# Substitutions in a nanobody against an archaeal superoxide dismutase

A surface that mixes aromatic rings with charged side chains poses two problems for a binder: covering the nonpolar patches closely, and leaving no polar group buried without a partner. Here that surface belonged to a superoxide dismutase from Nitrososphaerota, at a site made of helices and a loop. The binder was a 121-residue nanobody, numbered sequentially along its chain.

Target sequence: MSGEFHPQYISSILSDLSTIPESVRNDVAFFGGGFENHKLFWETMTPKNDGNPGGKLGDSIDVYFDNFENFKKIFSNKAMSIEGSGWCWLVFNQTFNKIEMVITSNQDSPWSIRKIPLLGLDMWEHAYYLKYNNKKSDYIISWWNVVNWDYVENRFSELSD

Starting nanobody: QVQLVESGGGLVQAGGSLRLSCAASGFTLSNSNVWWYRQAPGKEREWVAAIYAIGGRTWYADSVKGRFTISRDNAKNTVYLQMNSLKPEDTAVYYCNVITFSREIGISQYWGQGTQVTVSA

Co-folded model of the target and the binder:
Amino acid sequence: MSGEFHPQYISSILSDLSTIPESVRNDVAFFGGGFENHKLFWETMTPKNDGNPGGKLGDSIDVYFDNFENFKKIFSNKAMSIEGSGWCWLVFNQTFNKIEMVITSNQDSPWSIRKIPLLGLDMWEHAYYLKYNNKKSDYIISWWNVVNWDYVENRFSELSD
Amino acid sequence: QVQLVESGGGLVQAGGSLRLSCAASGFTLSNSNVWWYRQAPGKEREWVAAIYAIGGRTWYADSVKGRFTISRDNAKNTVYLQMNSLKPEDTAVYYCNVITFSREIGISQYWGQGTQVTVSA
């Protein structure tokens, strides 16, 4: 009955693009990455932002970024630094068992660099149409207000043991 | 100029059905997450159902799962909540909430004014 994608299925493909025929690899990376990136982007939004991340994620943010406000500052500055089209990410690095921030170009997925995406911010220019820096920063501020920290925390907790 | 309008509420006997509509103007629902919430007198607003922009996946609160169905008609720029097998405890004002994405204003959140659903025993 189901003819639809499974998220695990696409992430597996993105994790090992070398197994995809070279003639279609770029298209798979672009459309597969775009789907996975946007899916996480929308699934991490909530009308009832509950403030700060807690639990294991909150603890990890404190360890690696000092506190949540500093985390937001560093993330926002990294997102602002993107030229052209790309994404800014909070990821889990399984090799070192730690959270990290990374940038990807175009629709490239963190899965393809062996990082598990936890939270992503779409920084494609058409997403916010930059004529003035104020619109880009206003976009980022607006996004912080809708991040679903319970979702991100649960996702991190399932990975971090 | 941006507006969400709920409609379709009313009085219905237990076991009956209603279909609520959330119609948007000033932006497109195809690029939007849409939630239904409800608020009974003297109670906090509670989540009921969701439909996400990407993939069209739907989610339901346990109290309505199997009885309510959320759907989207992009051509009419409208989201529906089909409510079947209604119970007196479903009596509430039902609100739609939208988080939408526009390059002109970034991420924006809107609430409708609500529509009353009353289920009589």
């Amino acid at each position: 009955m189901s003819g639809e994608f499974h998220p695990q299925y696409i992430s597996s493909i993105l994790s090992d693009l070398s197994t995809i025929p070279e003639s279609v690899r770029n298209d798979v990376a672009f459309f597969g990455g775009g789907f996975e990136n946007h899916k996480l982007f929308w699934e991490t939004m909530t009308p009832k932002n509950d403030g700060n991340p807690g639990g294991k994620l909150g603890d990890s943010i404190d360890v690696y970024f000092d506190n949540f406000e500093n985390f937001k500052k560093i993330f926002s500055n990294k997102a602002m630094s993107i030229e052209g089209s790309g994404w800014c990410w909070l990821v889990f690095n399984q090799t070192f068992n730690k959270i990290e921030m990374v940038i990807t170009s175009n629709q490239d997925s963190p899965w393809s660099i062996r990082k598990i995406p936890l939270l992503g911010l779409d920084m494609w220019e058409h997403a916010y149409y930059l004529k003035y820096n104020n619109k880009k920063s206003d976009y980022i501020i607006s996004w912080w207000n809708v991040v679903n920290w319970d979702y991100v925390e649960n996702r991190f907790s399932e990975l971090s043991d | 100029q941006v507006q969400l309008v709920e409609s379709g509420g009313g009085l219905v006997q237990a076991g009956g059905s209603l279909r609520l509509s959330c119609a948007a103007s000033g932006f497109t629902l195809s690029n939007s997450n849409v939630w239904w919430y409800r608020q009974a007198p003297g109670k906090e607003r509670e989540w009921v159902a969701a439909i996400y922009a990407i993939g069209g996946r739907t989610w339901y609160a346990d109290s309505v799962k199997g009885r309510f169905t959320i759907s989207r008609d992009n051509a009419k720029n409208t989201v529906y909540l089909q409510m079947n097998s209604l119970k007196p405890e479903d009596t509430a004002v039902y609100y739609c909430n939208v988080i939408t994405f526009s390059r002109e204003i970034g991420i924006s959140q809107y609430w409708g004014q609500g529509t009353q659903v009353t289920v009589s025993a």

All structures and binding outcomes were computed, and none was tested at the bench. A script chose the substitutions, and each mutant was built from and compared with the incumbent, the best design up to that point.

## Mutant 1: N31D, I99F, R103S

The binder's Ile99, in CDR3, packed against target Met45, Thr46, Pro47 and Val146. Its neighbor Arg103 lay on target Tyr128, and Asn31 in CDR1 grazed Trp42. The mutant ranked below the starting design and gave no reliable pose. A rigid phenyl ring may have been too large for position 99, though the other substitutions could also have been responsible.

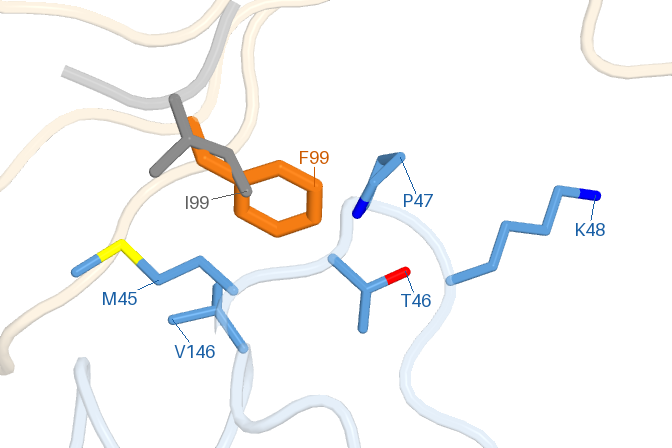
I99F overlaid on the incumbent's pose, with the old side chain in gray, the new in orange, and target Met45, Thr46, Pro47 and Val146 in blue. These views use one predicted model apiece and draw its polar contacts as dashes; the description keeps to bonds found in a majority of the models.

## Mutant 2: R57F, I99F, R103Y

Three aromatic rings replaced Ile99, Arg103 and the CDR2 residue Arg57, which hydrogen-bonded to the backbone of target Phe5. Predicted binding was worse, and the placement was uncertain. Phenylalanine has no side-chain donor to keep that bond, and the possible crowding at 99 recurred.

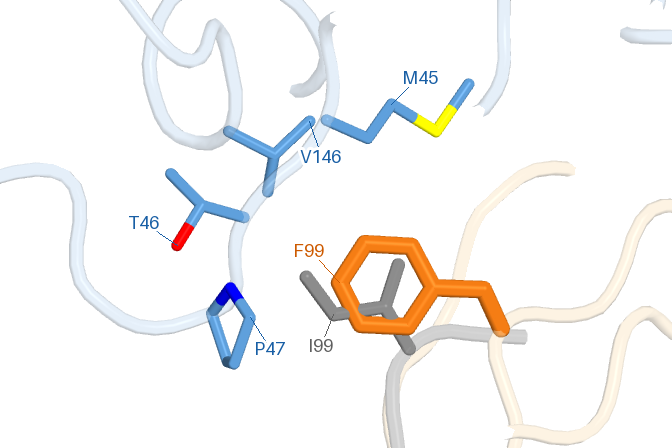
I99F beside target Met45, Thr46, Pro47 and Val146.

## Mutant 3: R57S, Q109E

Arg57, the partner of target Phe5, was shortened, and Gln109, which rested on target Pro47 from CDR3, became an acid. This pair scored below the incumbent. No dependable pose emerged, but serine probably lacked arginine's reach, and a carboxylate would have gained little beside a proline ring.

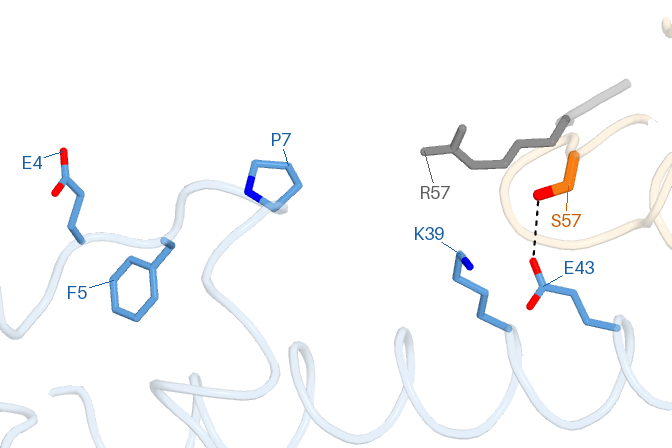
R57S with target Glu4, Phe5, Pro7, Lys39 and Glu43.

## Mutant 4: W35T, N97P

Trp35 in CDR1 covered the target loop from Met45 to Pro47, and Asn97 at the base of CDR3 also touched Pro47. The mutant ranked lower and could not be placed with confidence. Threonine offered far less surface than the indole, while proline may have disturbed the strand leading into CDR3.

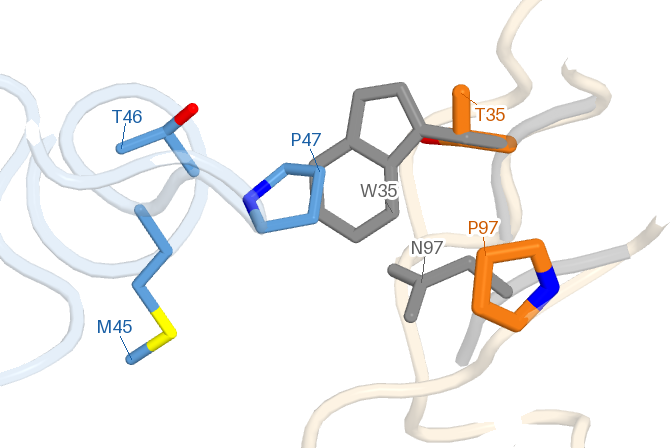
W35T and N97P on the incumbent's pose, facing target Met45, Thr46 and Pro47.

## Mutant 5: N33V, Y52W, N97L

The binder's Asn33 packed on target Trp42 and hydrogen-bonded to its backbone. Tyr52 in CDR2 only brushed Trp42, and Asn97 met Pro47. The combination was predicted to bind worse, with no trustworthy geometry. Valine could not supply the side-chain hydrogen bond, one plausible cost among the three.

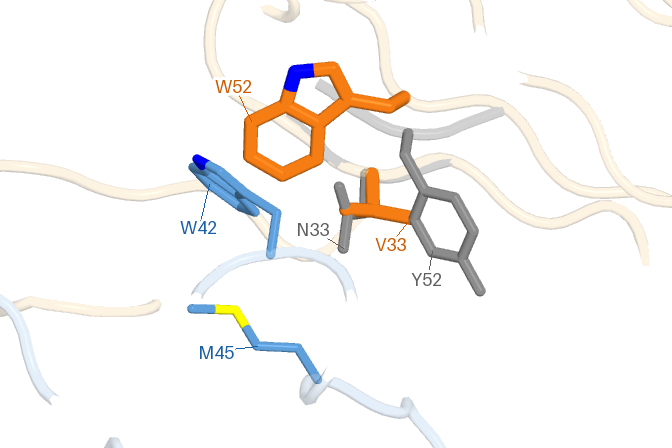
Y52W and N33V on the incumbent's pose, near target Trp42 and Met45.

## Mutant 6: Y52H, F101L, I107Q

Tyr52 changed along with two hydrophobic CDR3 residues: Phe101, which contacted target Trp42, Ala127 and Tyr139, and Ile107, which contacted Tyr139, Trp143 and Val146. The result scored below the incumbent and had no settled pose. Burying a glutamine amide against that largely nonpolar patch may have been costly.

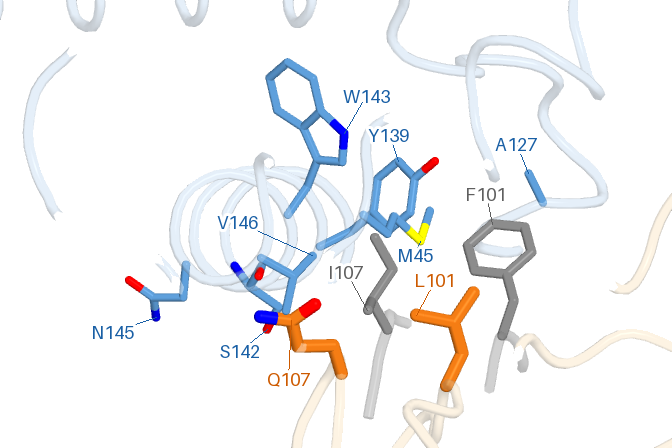
F101L and I107Q on the incumbent's pose, among target Ala127, Tyr139, Trp143 and Val146.

## Mutant 7: N31W, I54D

Ile54 in CDR2 sat against target Phe35, His38, Lys39 and Trp42, whereas Asn31 hardly reached Trp42. This mutant ranked lower, and its pose was unreliable. Aspartate might in principle have paired with Lys39, but it would have shed water and given up nonpolar packing to sit between the rings.

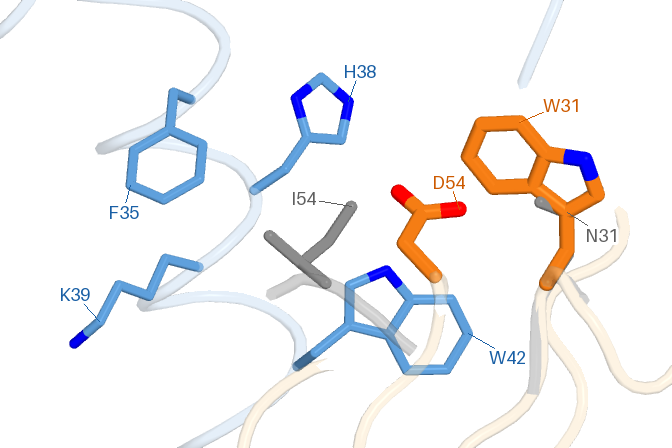
I54D and N31W on the incumbent's pose, with target Phe35, His38, Lys39 and Trp42.

## Mutant 8: A53S, I99W, F101L

The binder's Ala53 and Phe101 both packed on target Trp42, while Ile99 lay between the Met45 loop and Val146. The model predicted worse binding and found no convincing placement. As with phenylalanine, a ring at 99 may have exceeded the available space, although it was never tried alone.

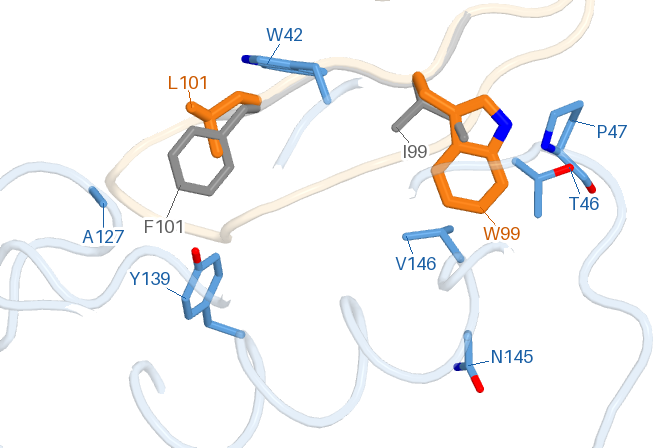
I99W and F101L on the incumbent's pose, near target Trp42, Pro47, Tyr139 and Val146.

## Mutant 9: S32Y, R57K

Ser32 in CDR1, which skimmed target Trp42, gained a ring, and Arg57, bonded to target Phe5, became another cation. The mutant scored below the incumbent. Keeping the positive charge was not enough in this pairing, and without a credible pose the cause stayed unclear.

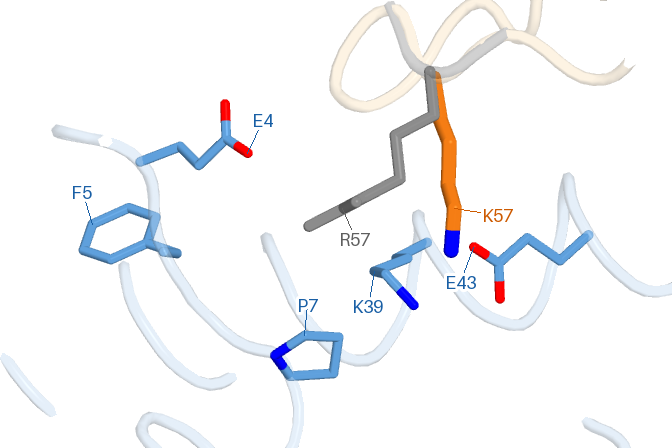
R57K on the incumbent's pose, near target Glu4, Phe5, Lys39 and Glu43.

## Mutant 10: A53I, N97M, S102R

Three binder side chains grew: Ala53 against target Trp42, Asn97 against Pro47, and Ser102, which had no consistent target contact. The ranking fell, and the docking was uncertain. Isoleucine may not have fitted where a methyl group already reached the indole.

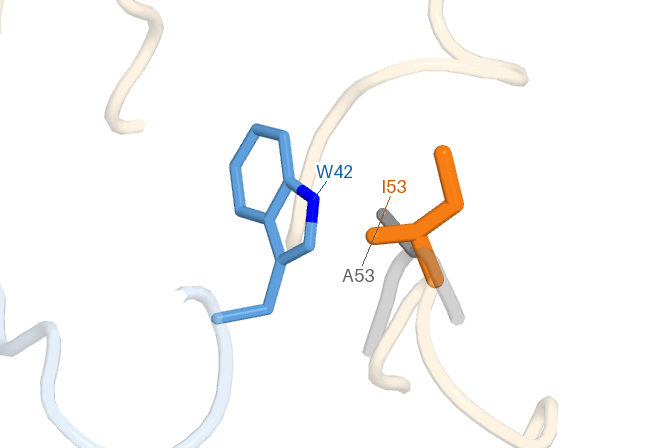
A53I on the incumbent's pose, next to target Trp42.

## Mutant 11: R103T, I107V

Two CDR3 residues were trimmed, Arg103 on target Tyr128 and Ile107 on Tyr139, Trp143 and Val146. The smaller pair was predicted to bind worse and yielded no firm pose. Valine, one carbon shorter than isoleucine, may have filled the patch less completely.

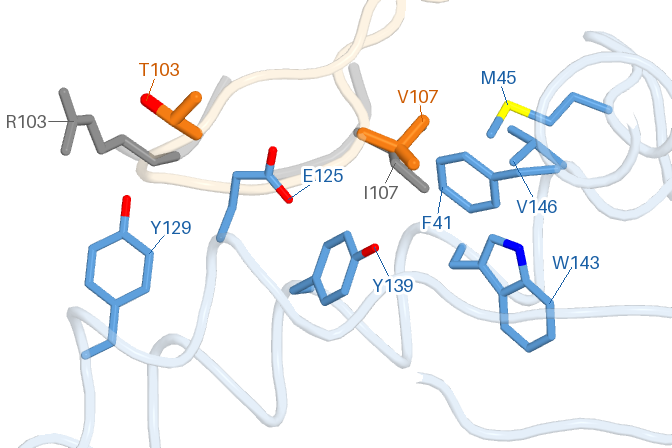
I107V and R103T with target Tyr129, Tyr139, Trp143 and Val146.

## Mutant 12: N31L, S102M, Q109M

Three polar binder residues became hydrophobic. Asn31 had scarcely touched target Trp42, Ser102 had no stable partner, and Gln109 lay on Pro47. The mutant ranked lower, with an unresolved placement. Nonpolar surface at the rim may have had little to bury against, but no contacts were available to test that idea.

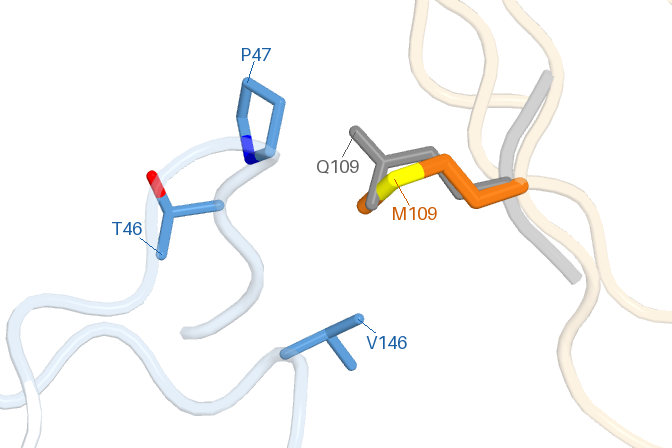
Q109M on the incumbent's pose, beside target Thr46, Pro47 and Val146.

## Mutant 13: R57N, F101I, R103P

The substitutions removed Arg57, bonded to target Phe5; Phe101, against Trp42, Ala127 and Tyr139; and Arg103, on Tyr128. This mutant scored above the starting design and became the incumbent, with all three carried forward.

Asn57 hydrogen-bonded to target Glu43, Ile101 packed on Phe41 and Trp42, and Pro103 rested on Tyr129. A compact, branched side chain may have nestled better beside the two rings, and proline may have stiffened CDR3. The gain could not be assigned to any one change.

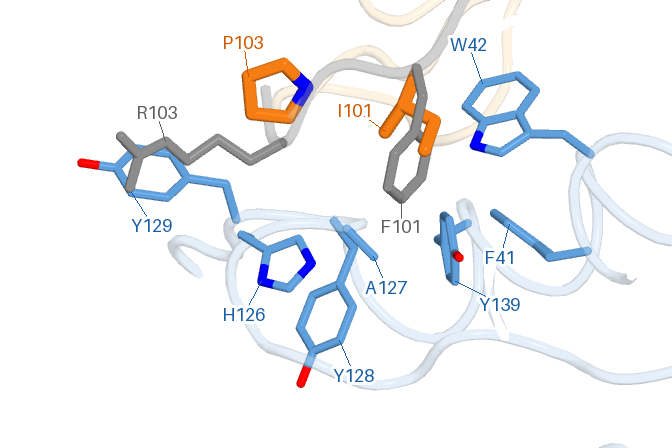
F101I and R103P with target Phe41, Trp42, Tyr128 and Tyr129.

## Mutant 14: I101V, I107L

In the incumbent, Ile101 touched target Phe41 and Trp42. Ile107 packed on Tyr139, Ser142, Trp143 and Val146, and made a backbone hydrogen bond to Ser142. The mutant was predicted to bind far better, and both substitutions passed into the new incumbent.

Val101 kept both rings and added target Ala127. Leu107 packed on the same four residues as before, without the bond to Ser142. These modest differences did not explain so large a gain, though leucine's more distant branch point may have fitted the helix better.

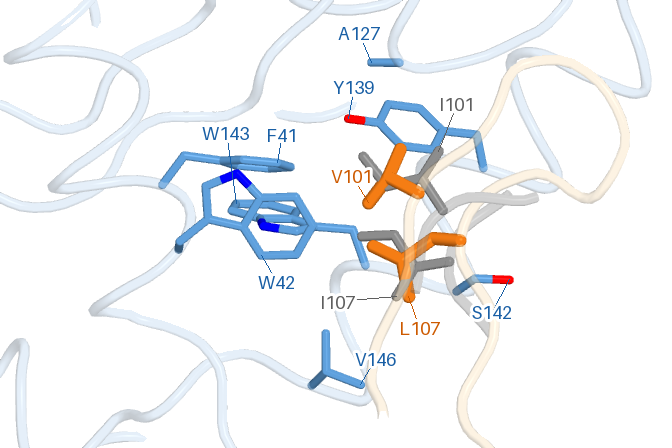
I107L and I101V among target Phe41, Trp42, Ala127, Tyr139, Trp143 and Val146.

## Mutant 15: N31E, N57L, L107V

Asn31 lay at the edge of target Trp42, Asn57 bonded to Glu43, and Leu107 covered Tyr139, Ser142, Trp143 and Val146. This set ranked far lower, leaving the incumbent in place.

Glu31 remained peripheral, and Leu57 exchanged the hydrogen bond for packing on target Lys39. Val107 kept all four neighbors and regained the backbone bond to Ser142, while the binder's Trp111 reached Pro47. The lost Glu43 bond and a looser fit at 107 were plausible costs that the added contacts did not offset.

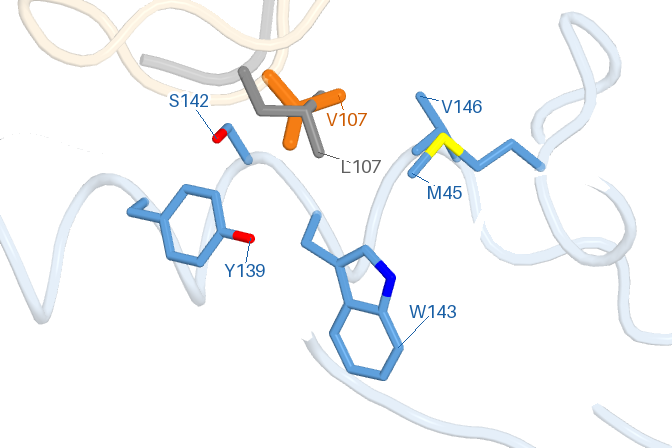
L107V against target Tyr139, Ser142, Trp143 and Val146.

## Mutant 16: Y52P, N97V, V101I

The incumbent's Tyr52 packed on target Glu43, Asn97 on Pro47, and Val101 on Phe41, Trp42 and Ala127. The mutant scored above the incumbent and replaced it, retaining all three changes.

Each new side chain kept the same partners. Elsewhere on the binder, Trp59 gained packing on target Glu43 and Gln109 bonded to the backbone of Pro47, while Leu107 lost Tyr139. Valine may have suited the proline ring without the extra length of leucine or methionine, and removing Tyr52 may have let Trp59 approach. Neither effect was isolated.

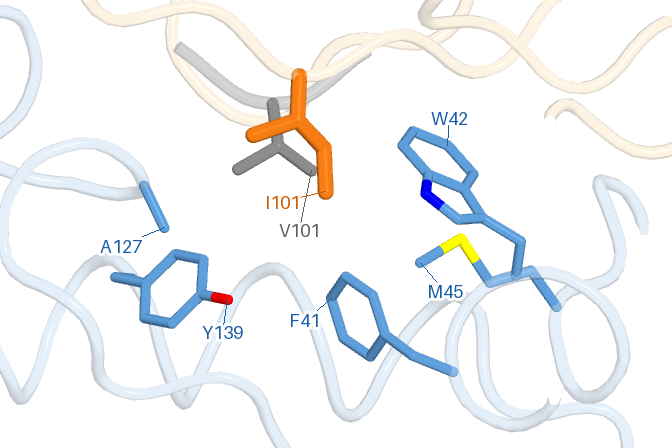
V101I with target Phe41, Trp42 and Ala127.

## Mutant 17: G55E, I101R, L107F

Gly55 in CDR2 lightly touched target Phe35 and Lys39, and Ile101 packed on Phe41, Trp42 and Ala127. Leu107 contacted Ser142, Trp143 and Val146, with a backbone hydrogen bond to Tyr132. Predicted binding was far worse, so the incumbent stayed.

The pose shifted, though Glu55 remained marginal. Arg101 formed salt bridges with target Asp122 and Glu125 but left Trp42 and Ala127. Phe107 spread onto Phe41, Met45 and Tyr139 and bonded to Ser142 in place of Tyr132. Binder Pro52 and Asn57 both lost Glu43, and Pro103 moved from Leu130 to Tyr129. The bulkier residues probably displaced the nanobody at a cost that the salt bridges did not repay.

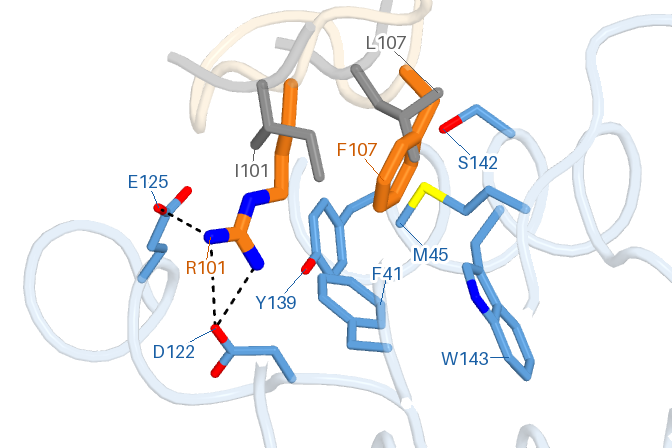
L107F and I101R with target Phe41, Met45, Asp122, Glu125 and Tyr139.

## The final design

Mutant 16 was the best overall, carrying Y52P, R57N, N97V, F101I, R103P and I107L. It ranked far above the start, and its interface was predicted with confidence.

Final nanobody: QVQLVESGGGLVQAGGSLRLSCAASGFTLSNSNVWWYRQAPGKEREWVAAIPAIGGNTWYADSVKGRFTISRDNAKNTVYLQMNSLKPEDTAVYYCVVITISPEIGLSQYWGQGTQVTVSA

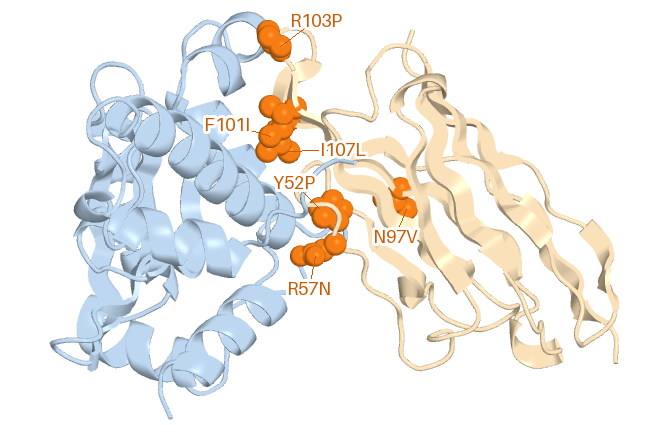
The final complex, with the target in pale blue, the binder in pale orange, and side chains that differ from the start as orange spheres.

## What this target wants from a binder

The predictions favored close packing around target Trp42 by binder Asn33, a small Ala53, a hydrophobic Ile54 and isoleucine or valine at 101, with Asn33 also bonding to the backbone. The target's Met45 to Lys48 loop was held by aromatic Trp35 and Tyr37, aliphatic Val97 and Ile99, and the polar Gln109.

At 107, the favored residue was leucine, against target Ser142, Trp143 and Val146. Target Glu43 took a hydrogen bond from Asn57 and packing from Pro52 and Trp59. Pro103 lay on target Leu130 and paired its backbone with that of Lys131.

The predictions argued against rings at 99, charges at 54 or 101, and shrinking, enlarging or adding polarity at 107. Because every mutant combined substitutions, these preferences remained inferences. Overall, the models favored moderate, well-fitted side chains over added bulk or a longer list of contacts.